User: The target is a heavy-metal-associated domain-containing protein from Ignavibacteria bacterium.

Target sequence: MTNKYKVTGMTCSHCVAMVQKTLSGIEGLESVIVTLDPPEAEIKMNHHIEISILNSILEKAGNYKLEESENSNSKECAD

Starting minibinder: SEEELYMLAKRLIRLLAKGMLTPYEVAKIVIRRAKRLGISKRRARRILRRAARDVVREDGLDEEFREFAVNQFDALLEKLWNQ

Computed backbone of the complex, before any changes:
Amino acid sequence: MTNKYKVTGMTCSHCVAMVQKTLSGIEGLESVIVTLDPPEAEIKMNHHIEISILNSILEKAGNYKLEESENSNSKECAD
Amino acid sequence: SEEELYMLAKRLIRLLAKGMLTPYEVAKIVIRRAKRLGISKRRARRILRRAARDVVREDGLDEEFREFAVNQFDALLEKLWNQ
Repeated sequence: MTNKYKVTGMTCSHCVAMVQKTLSGIEGLESVIVTLDPPEAEIKMNHHIEISILNSILEKAGNYKLEESENSNSKECAD
Repeated sequence: SEEELYMLAKRLIRLLAKGMLTPYEVAKIVIRRAKRLGISKRRARRILRRAARDVVREDGLDEEFREFAVNQFDALLEKLWNQ
């Protein structure tokens, strides 16, 4: 299951590296790809993990926050 | 004293540069110590900025790291000071 989130607070490559390192350390995530332009995180999960849980961990790294994307997965058709 | 907070900040920023602490952890420790020492948020921010500048200069770190650290600390002080 792959989800894409907007990431607020990333301003440079150090921010991207920190967010990627932090999210990659979360048990249950298979892969994490973080980009700065656009500021997003694409996360492949072994099982669904609520965004609130991801954010509780991410906020312990720095001034970063994940937000739901308008289209969280381009292959998934949802309202 | 302010010198005490400055020396702590430099040590924490060195650990941040080594990947052993997050910006959040640095900010929390500094805020707790600043409050214990009676140092205002504004003065703590100045001390953190000075410490980051000095560590970068002393340890040969790049300017992008200094900018990253300062931007994170400024935001986290605002976010966490009154928590």

Every structure and outcome here is a computed prediction, with nothing measured in a lab.

In the binder, Leu16 grazes target Met18, Phe65 rests against target His14, and Phe68 covers target Cys12, His14 and Cys15. Does Leu16Glu/Phe65Pro/Phe68Gln favour binding or disfavour it?

Reply: The prediction disfavours it, and gives no reliable docking arrangement. Losing both aromatic rings probably uncovers the target's cysteine and histidine patch, and proline may distort helix 4, but the individual effects can't be separated.

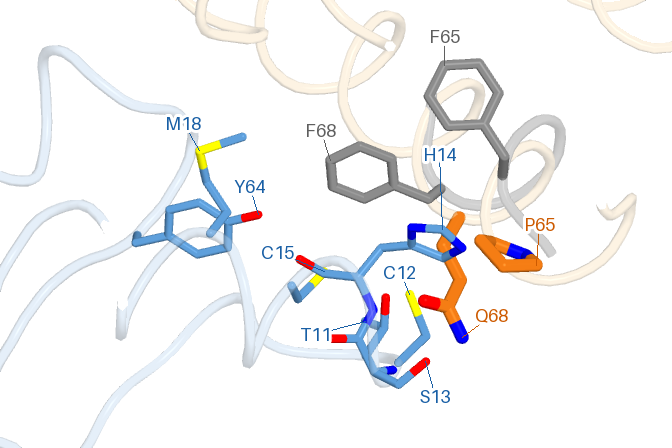
Phe68Gln and Phe65Pro, overlaid on the earlier pose near target Cys12, His14 and Cys15, with old side chains gray, new ones orange and target residues blue. Throughout, dashed lines are the polar contacts of just the one model drawn; the description keeps to bonds found in a majority of the models.

User: I need a binder at least as good as the baseline. Does Leu16Tyr, at that light helix 1 contact with target Met18, clear the bar?

Reply: No, it is predicted to fall short, with its placement uncertain. Tyrosine's polar hydroxyl may suit the spot poorly, though so faint an original contact explains little.

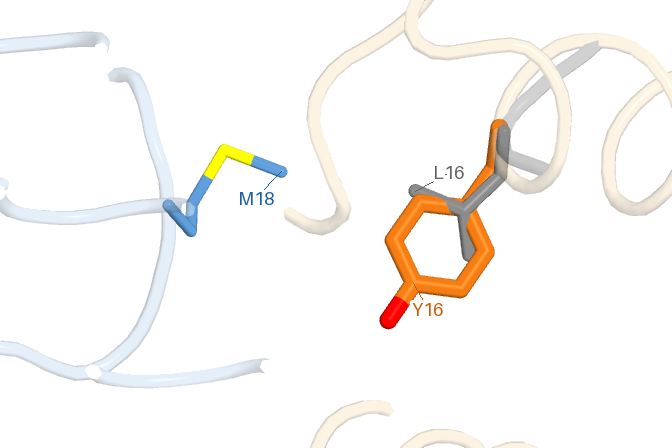
Leu16Tyr, overlaid on the earlier pose beside target Met18.

User: Binder Glu64, in helix 4, hydrogen-bonds to target Ser13 and touches His14. How's binding affected by Glu64Ala?

Reply: Negatively, in the prediction, and no dependable complex emerges. Alanine has neither glutamate's reach nor its hydrogen-bonding carboxylate, and either could matter.

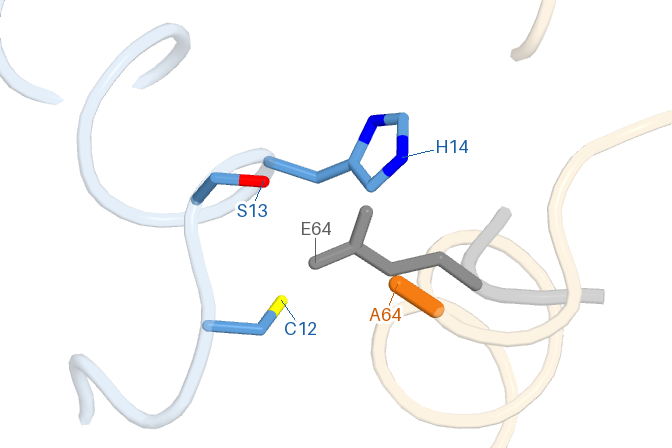
Glu64Ala beside target Cys12, Ser13 and His14.

User: Along helix 4, Phe68 covers the target's cysteines, Gln72 hydrogen-bonds to target Tyr64 and the Asn63 backbone, and Leu76 touches target Gly62 and Asn63. Imagine a version differing only by Phe68Glu/Gln72Glu/Leu76Ile. How would its affinity compare?

Reply: Predicted affinity is lower, with no trustworthy binding mode. Burying a charge at 68 is probably costly, and glutamate at 72 lacks glutamine's amide donor, but no substitution can be singled out.

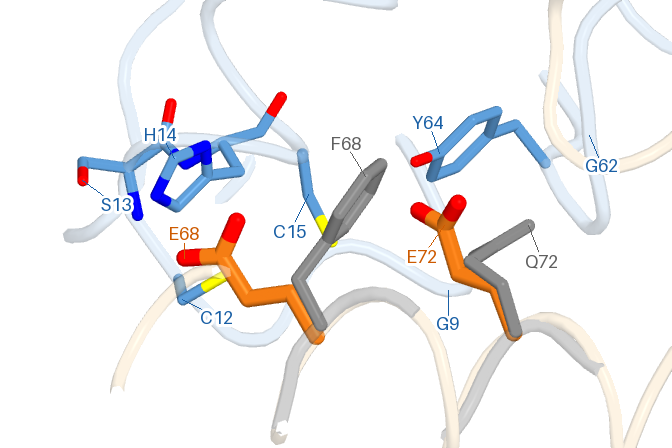
Phe68Glu and Gln72Glu, overlaid on the earlier pose near target Cys12, His14, Cys15 and Tyr64.

User: Binder Tyr24, in helix 2, lies against target Lys60 and Ala61, with a backbone-to-backbone hydrogen bond to Ala61. Is Tyr24Leu a gain or a loss?

Reply: Seemingly a loss of predicted binding, with the docking unresolved. Leucine keeps the same backbone groups, so tyrosine's broad, flat side chain probably matters.

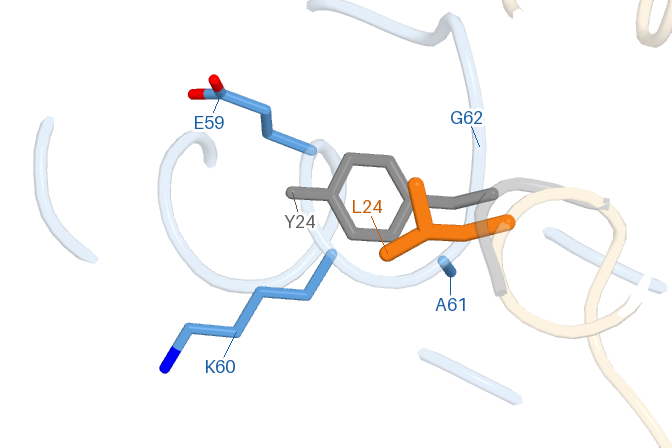
Tyr24Leu beside target Lys60 and Ala61.

User: Binder Glu25 has no lasting target contact, while Glu64 and Phe68 meet the stretch from target Cys12 to Cys15. Does Glu25Asp/Glu64His/Phe68Gln favour binding?

Reply: It is predicted to disfavour it, leaving the binder without a clear position. Removing the carboxylate at 64 and making 68 polar are both plausible causes.

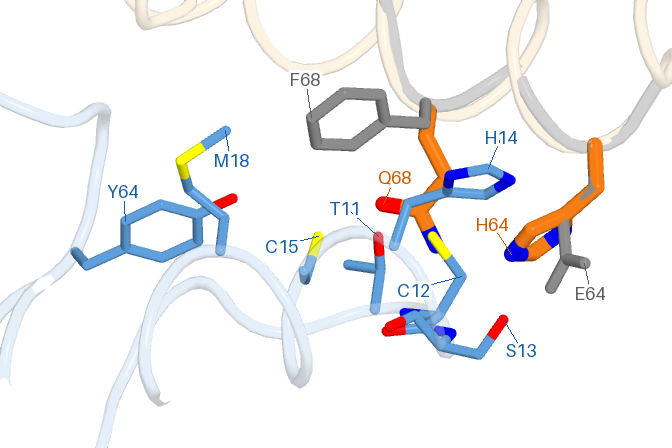
Phe68Gln and Glu64His, overlaid on the earlier pose near target Cys12, Ser13, His14 and Cys15.

User: In helix 4, Phe65 touches target His14, Ala75 touches target Asn63, and Leu76 touches target Gly62 and Asn63. Does Phe65Ala/Ala75Asn/Leu76Gln at least match the baseline?

Reply: No, modelled binding falls short, and the arrangement is uncertain. The variant shrinks or polarises nonpolar contacts at both ends of the helix's binding face, which may loosen it.

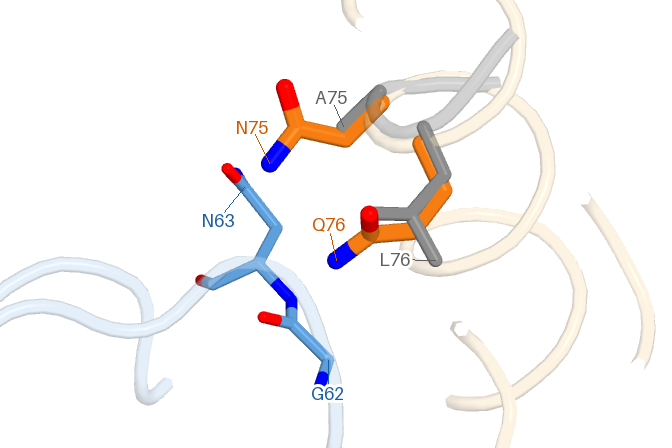
Leu76Gln and Ala75Asn, overlaid on the earlier pose beside target Gly62 and Asn63.

User: How's binding affected by Ala75Lys alone, where the binder's methyl group meets target Asn63?

Reply: Negatively, by the prediction, which yields no convincing complex. A flexible, positively charged side chain may be unwelcome against this target loop.

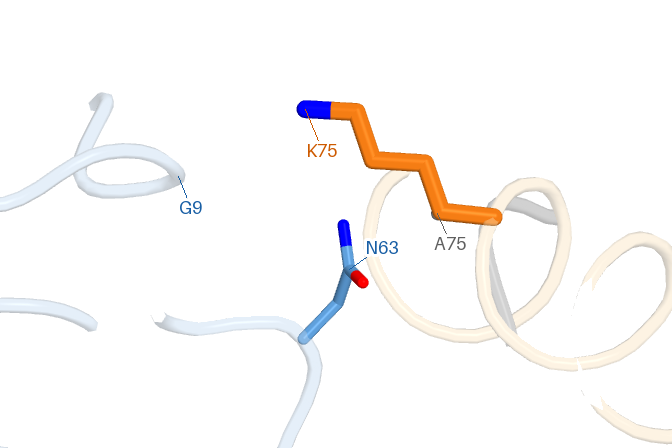
Ala75Lys near target Gly9 and Asn63.

User: Imagine only Glu64Leu, at the binder's contact with target Ser13 and His14. How would affinity compare?

Reply: It is expected to be lower, again without reliable docking. Leucine restores bulk that alanine lacks yet also loses, suggesting that glutamate's polarity or charge is what counts.

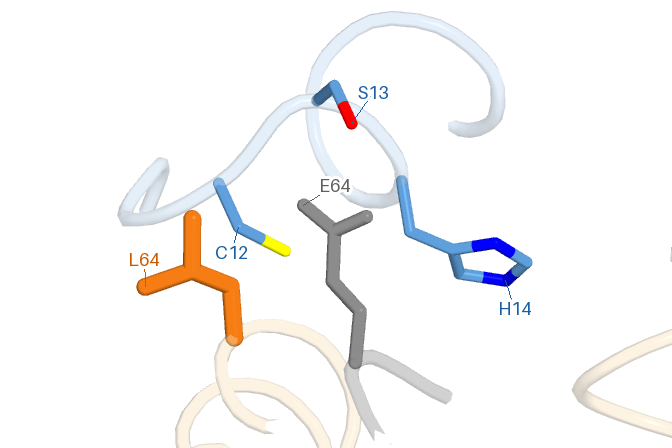
Glu64Leu beside target Cys12, Ser13 and His14.

User: Binder Gly19, in a loop, makes a backbone hydrogen bond to target Lys21. Is Gly19Met a gain or a loss?

Reply: Seemingly a gain in predicted binding. Met19 keeps that bond and settles against target Ala17 and Met18, and binder Thr22 now touches Met18 too. A flexible hydrophobic side chain probably covers helix surface that glycine leaves bare. This variant becomes the baseline.

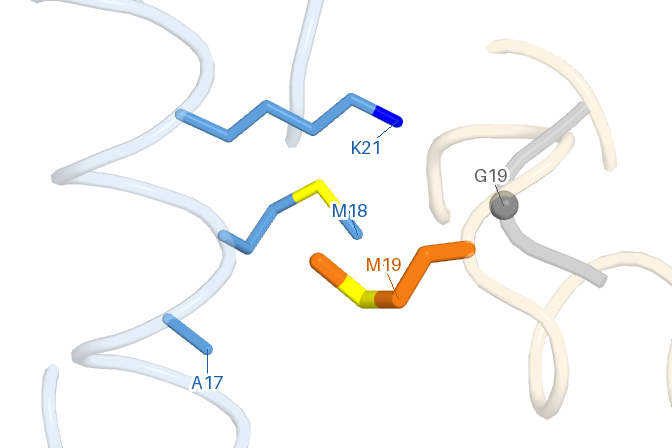
Gly19Met beside target Ala17, Met18 and Lys21.

User: In this baseline, Glu64 touches target Cys12 and His14 and hydrogen-bonds to Ser13. Does Glu64Lys favour binding or disfavour it?

Reply: The prediction strongly disfavours it and cannot place the binder with confidence. Together with the alanine and leucine results, this charge reversal suggests a site that prefers an acidic hydrogen-bond acceptor.

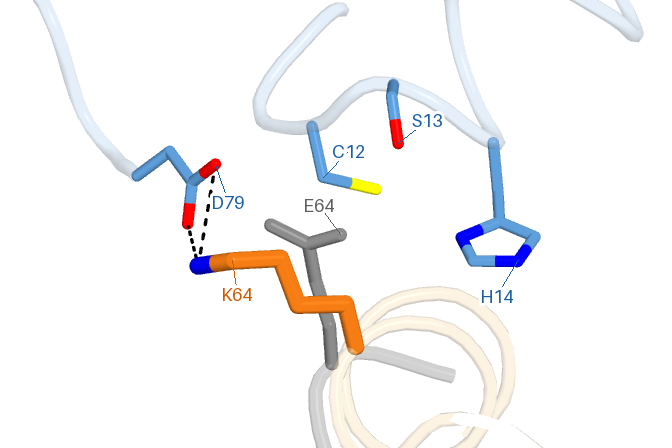
Glu64Lys with target Cys12, Ser13, His14 and Asp79.

User: Binder Ala75 still sits against target Asn63. Is Ala75Tyr at least as good as the baseline?

Reply: Yes, it roughly matches it in predicted binding. Tyr75 keeps the Asn63 contact, but binder Met19 loses its hydrogen bond to target Lys21, Thr22 loses its bond to the target Ala61 backbone, and Leu76 leaves target Gly62. Since a large ring is tolerated, lysine's problem may be charge more than size. The baseline keeps Ala75.

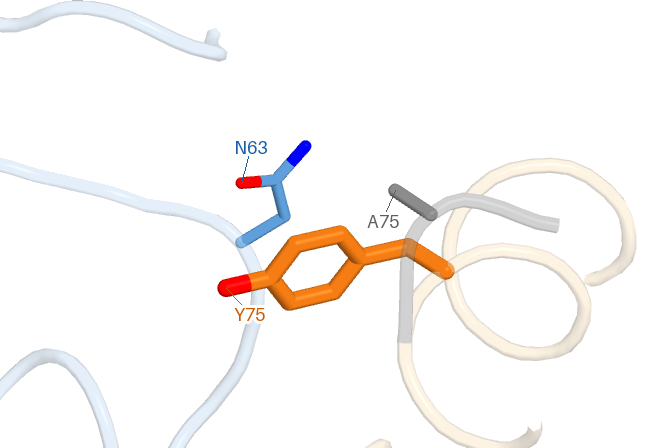
Ala75Tyr beside target Asn63.

User: Binder Tyr24 lies on target Lys60 and Ala61, Phe68 on target Cys12, His14 and Cys15, and Gln72 on target Asn63 and Tyr64, bonding to the Asn63 backbone. How's binding affected by Tyr24His/Phe68Met/Gln72Val?

Reply: Very negatively in the prediction, with no settled binding mode. Valine cannot make glutamine's side-chain hydrogen bond, and histidine offers a smaller ring than tyrosine, but this variant alone can't apportion the loss.

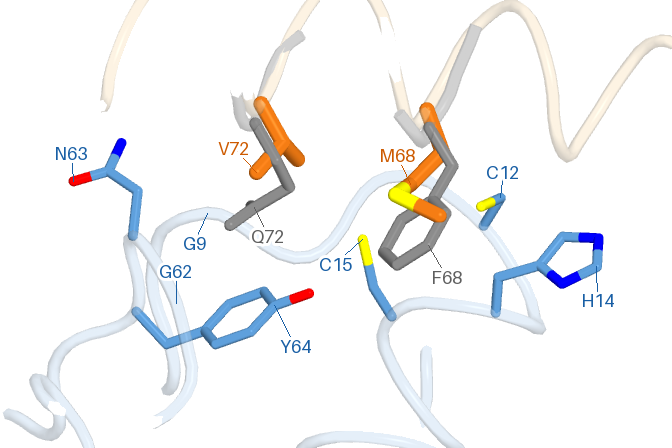
Phe68Met and Gln72Val, overlaid on the earlier pose near target Cys12, His14, Cys15, Asn63 and Tyr64.

User: Binder Tyr24 and Phe68 have those same contacts, and Glu67 has no persistent one. How would affinity compare with Tyr24Gln/Glu67Arg/Phe68Gly?

Reply: Predicted affinity is far lower. Gln24 retains tyrosine's contacts and adds hydrogen bonds to the target's Lys60 and Ala61 backbone, while Arg67 finds no steady partner. Gly68 only brushes target Thr11 and Cys12, and binder Asp62 loses a hydrogen bond to target His14. Uncovering the cysteine patch is a likely cause, though it isn't isolated.

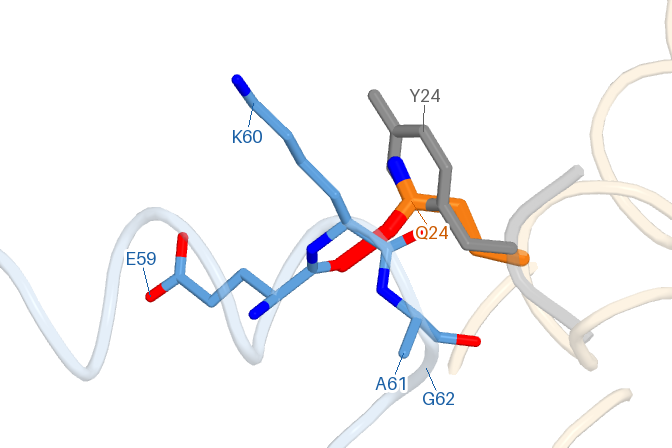
Tyr24Gln beside target Lys60 and Ala61.

User: Is Phe68Met alone, at the binder's contact with target Cys12, His14 and Cys15, a gain or a loss?

Reply: A predicted gain. Met68 touches the same residues. Binder Leu16 and Met19 now reach target His14, with Leu16 also making a backbone hydrogen bond to it, although binder Asp62 loses its own bond there. Methionine may mould to the patch better than a rigid ring while staying nonpolar. The earlier loss with Met68 therefore probably comes from Tyr24His, Gln72Val or both. Phe68Met joins Gly19Met in the baseline.

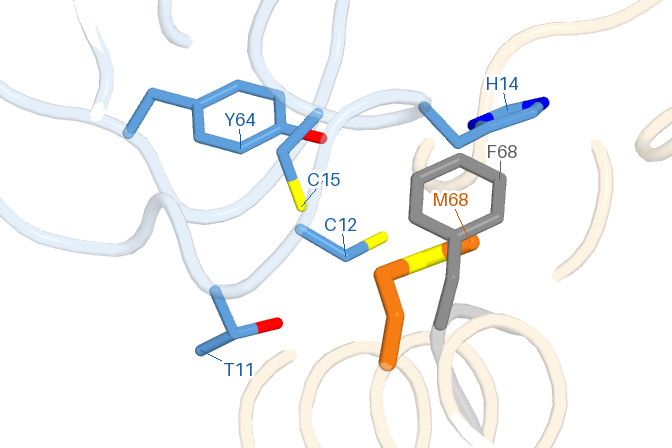
Phe68Met beside target Cys12, His14 and Cys15.

User: Binder Leu16 now touches target His14 and bonds to it through the backbone, while Ala44 in helix 3 and Lys79 in helix 4 make no steady contact. Does Leu16Phe/Ala44Val/Lys79Arg favour binding?

Reply: The prediction favours it. Phe16 keeps the His14 interactions and adds target Met18. Arg79 rests against target Glu59 and hydrogen-bonds to its backbone, while Val44 stays clear of the target. Binder Ala17 gains a backbone bond to His14 and Pro23 reaches target Ala61, though Leu76 loses target Asn63.

The ring and the guanidinium group plausibly extend the interface, but neither can be credited alone. Tyrosine's loss at 16 could reflect its hydroxyl or the different baseline. All three substitutions carry forward.

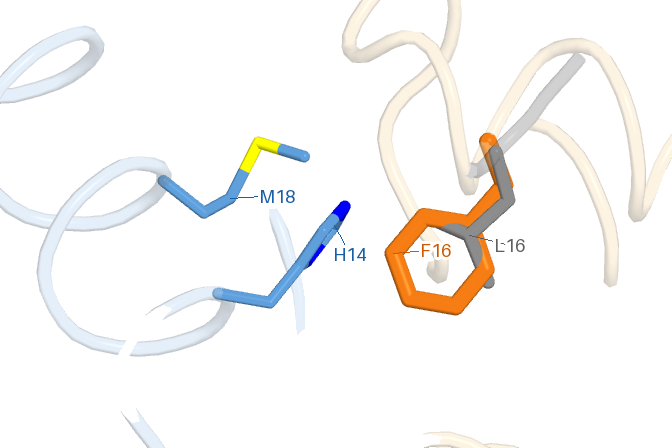
Leu16Phe beside target His14 and Met18.

User: Binder Tyr24 still lies on target Lys60 and Ala61, with its backbone bond to Ala61. Does Tyr24Arg meet the bar set by this baseline?

Reply: No, predicted binding falls far short, and the docking becomes unreliable. Positive charge near Lys60 may be unfavourable, but neutral leucine also loses, so the missing aromatic ring is the likelier shared cause.

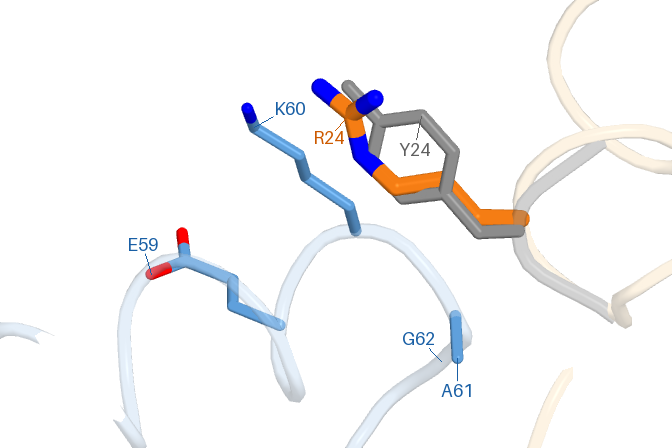
Tyr24Arg beside target Glu59, Lys60 and Ala61.

User: Which design is best overall, and what does this target want from a binder?

Reply: The best carries Leu16Phe/Gly19Met/Ala44Val/Phe68Met/Lys79Arg. Its interface is confidently modelled, and its predicted binding is far better than the starting design's.

Final sequence: SEEELYMLAKRLIRLFAKMMLTPYEVAKIVIRRAKRLGISKRRVRRILRRAARDVVREDGLDEEFREMAVNQFDALLERLWNQ

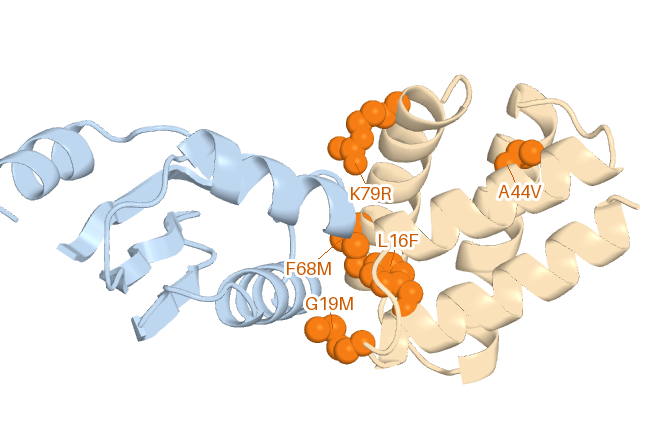
The whole final complex, with the target pale blue, the binder pale orange and side chains that differ from the start as orange spheres.

The predictions favour nonpolar cover over the target's surface from Cys12 to Met18. Methionine at binder positions 19 and 68 has the clearest support, since each helps alone. Phe16 and Phe65 add aromatic contact with target His14, though neither is tested in isolation. Binder Glu64 is preferred to every replacement tried, even though it touches only target Cys12 in the final model, so the Ser13 hydrogen bond may not be the whole explanation.

On the target's stretch from Glu59 to Tyr64, the predictions favour tyrosine at binder position 24, with Thr22 and Pro23 alongside. Binder Gln72 and Arg79 supply hydrogen-bond donors to the target backbone and Leu76 touches target Gly62, but these are only ever changed in combinations. Position 75 accepts alanine or tyrosine.

The predictions argue against alanine, leucine or lysine at binder position 64, leucine or arginine at 24, lysine at 75 and tyrosine at 16. Less directly, they also discourage polar residues or glycine at 68 and the removal of the ring at 65.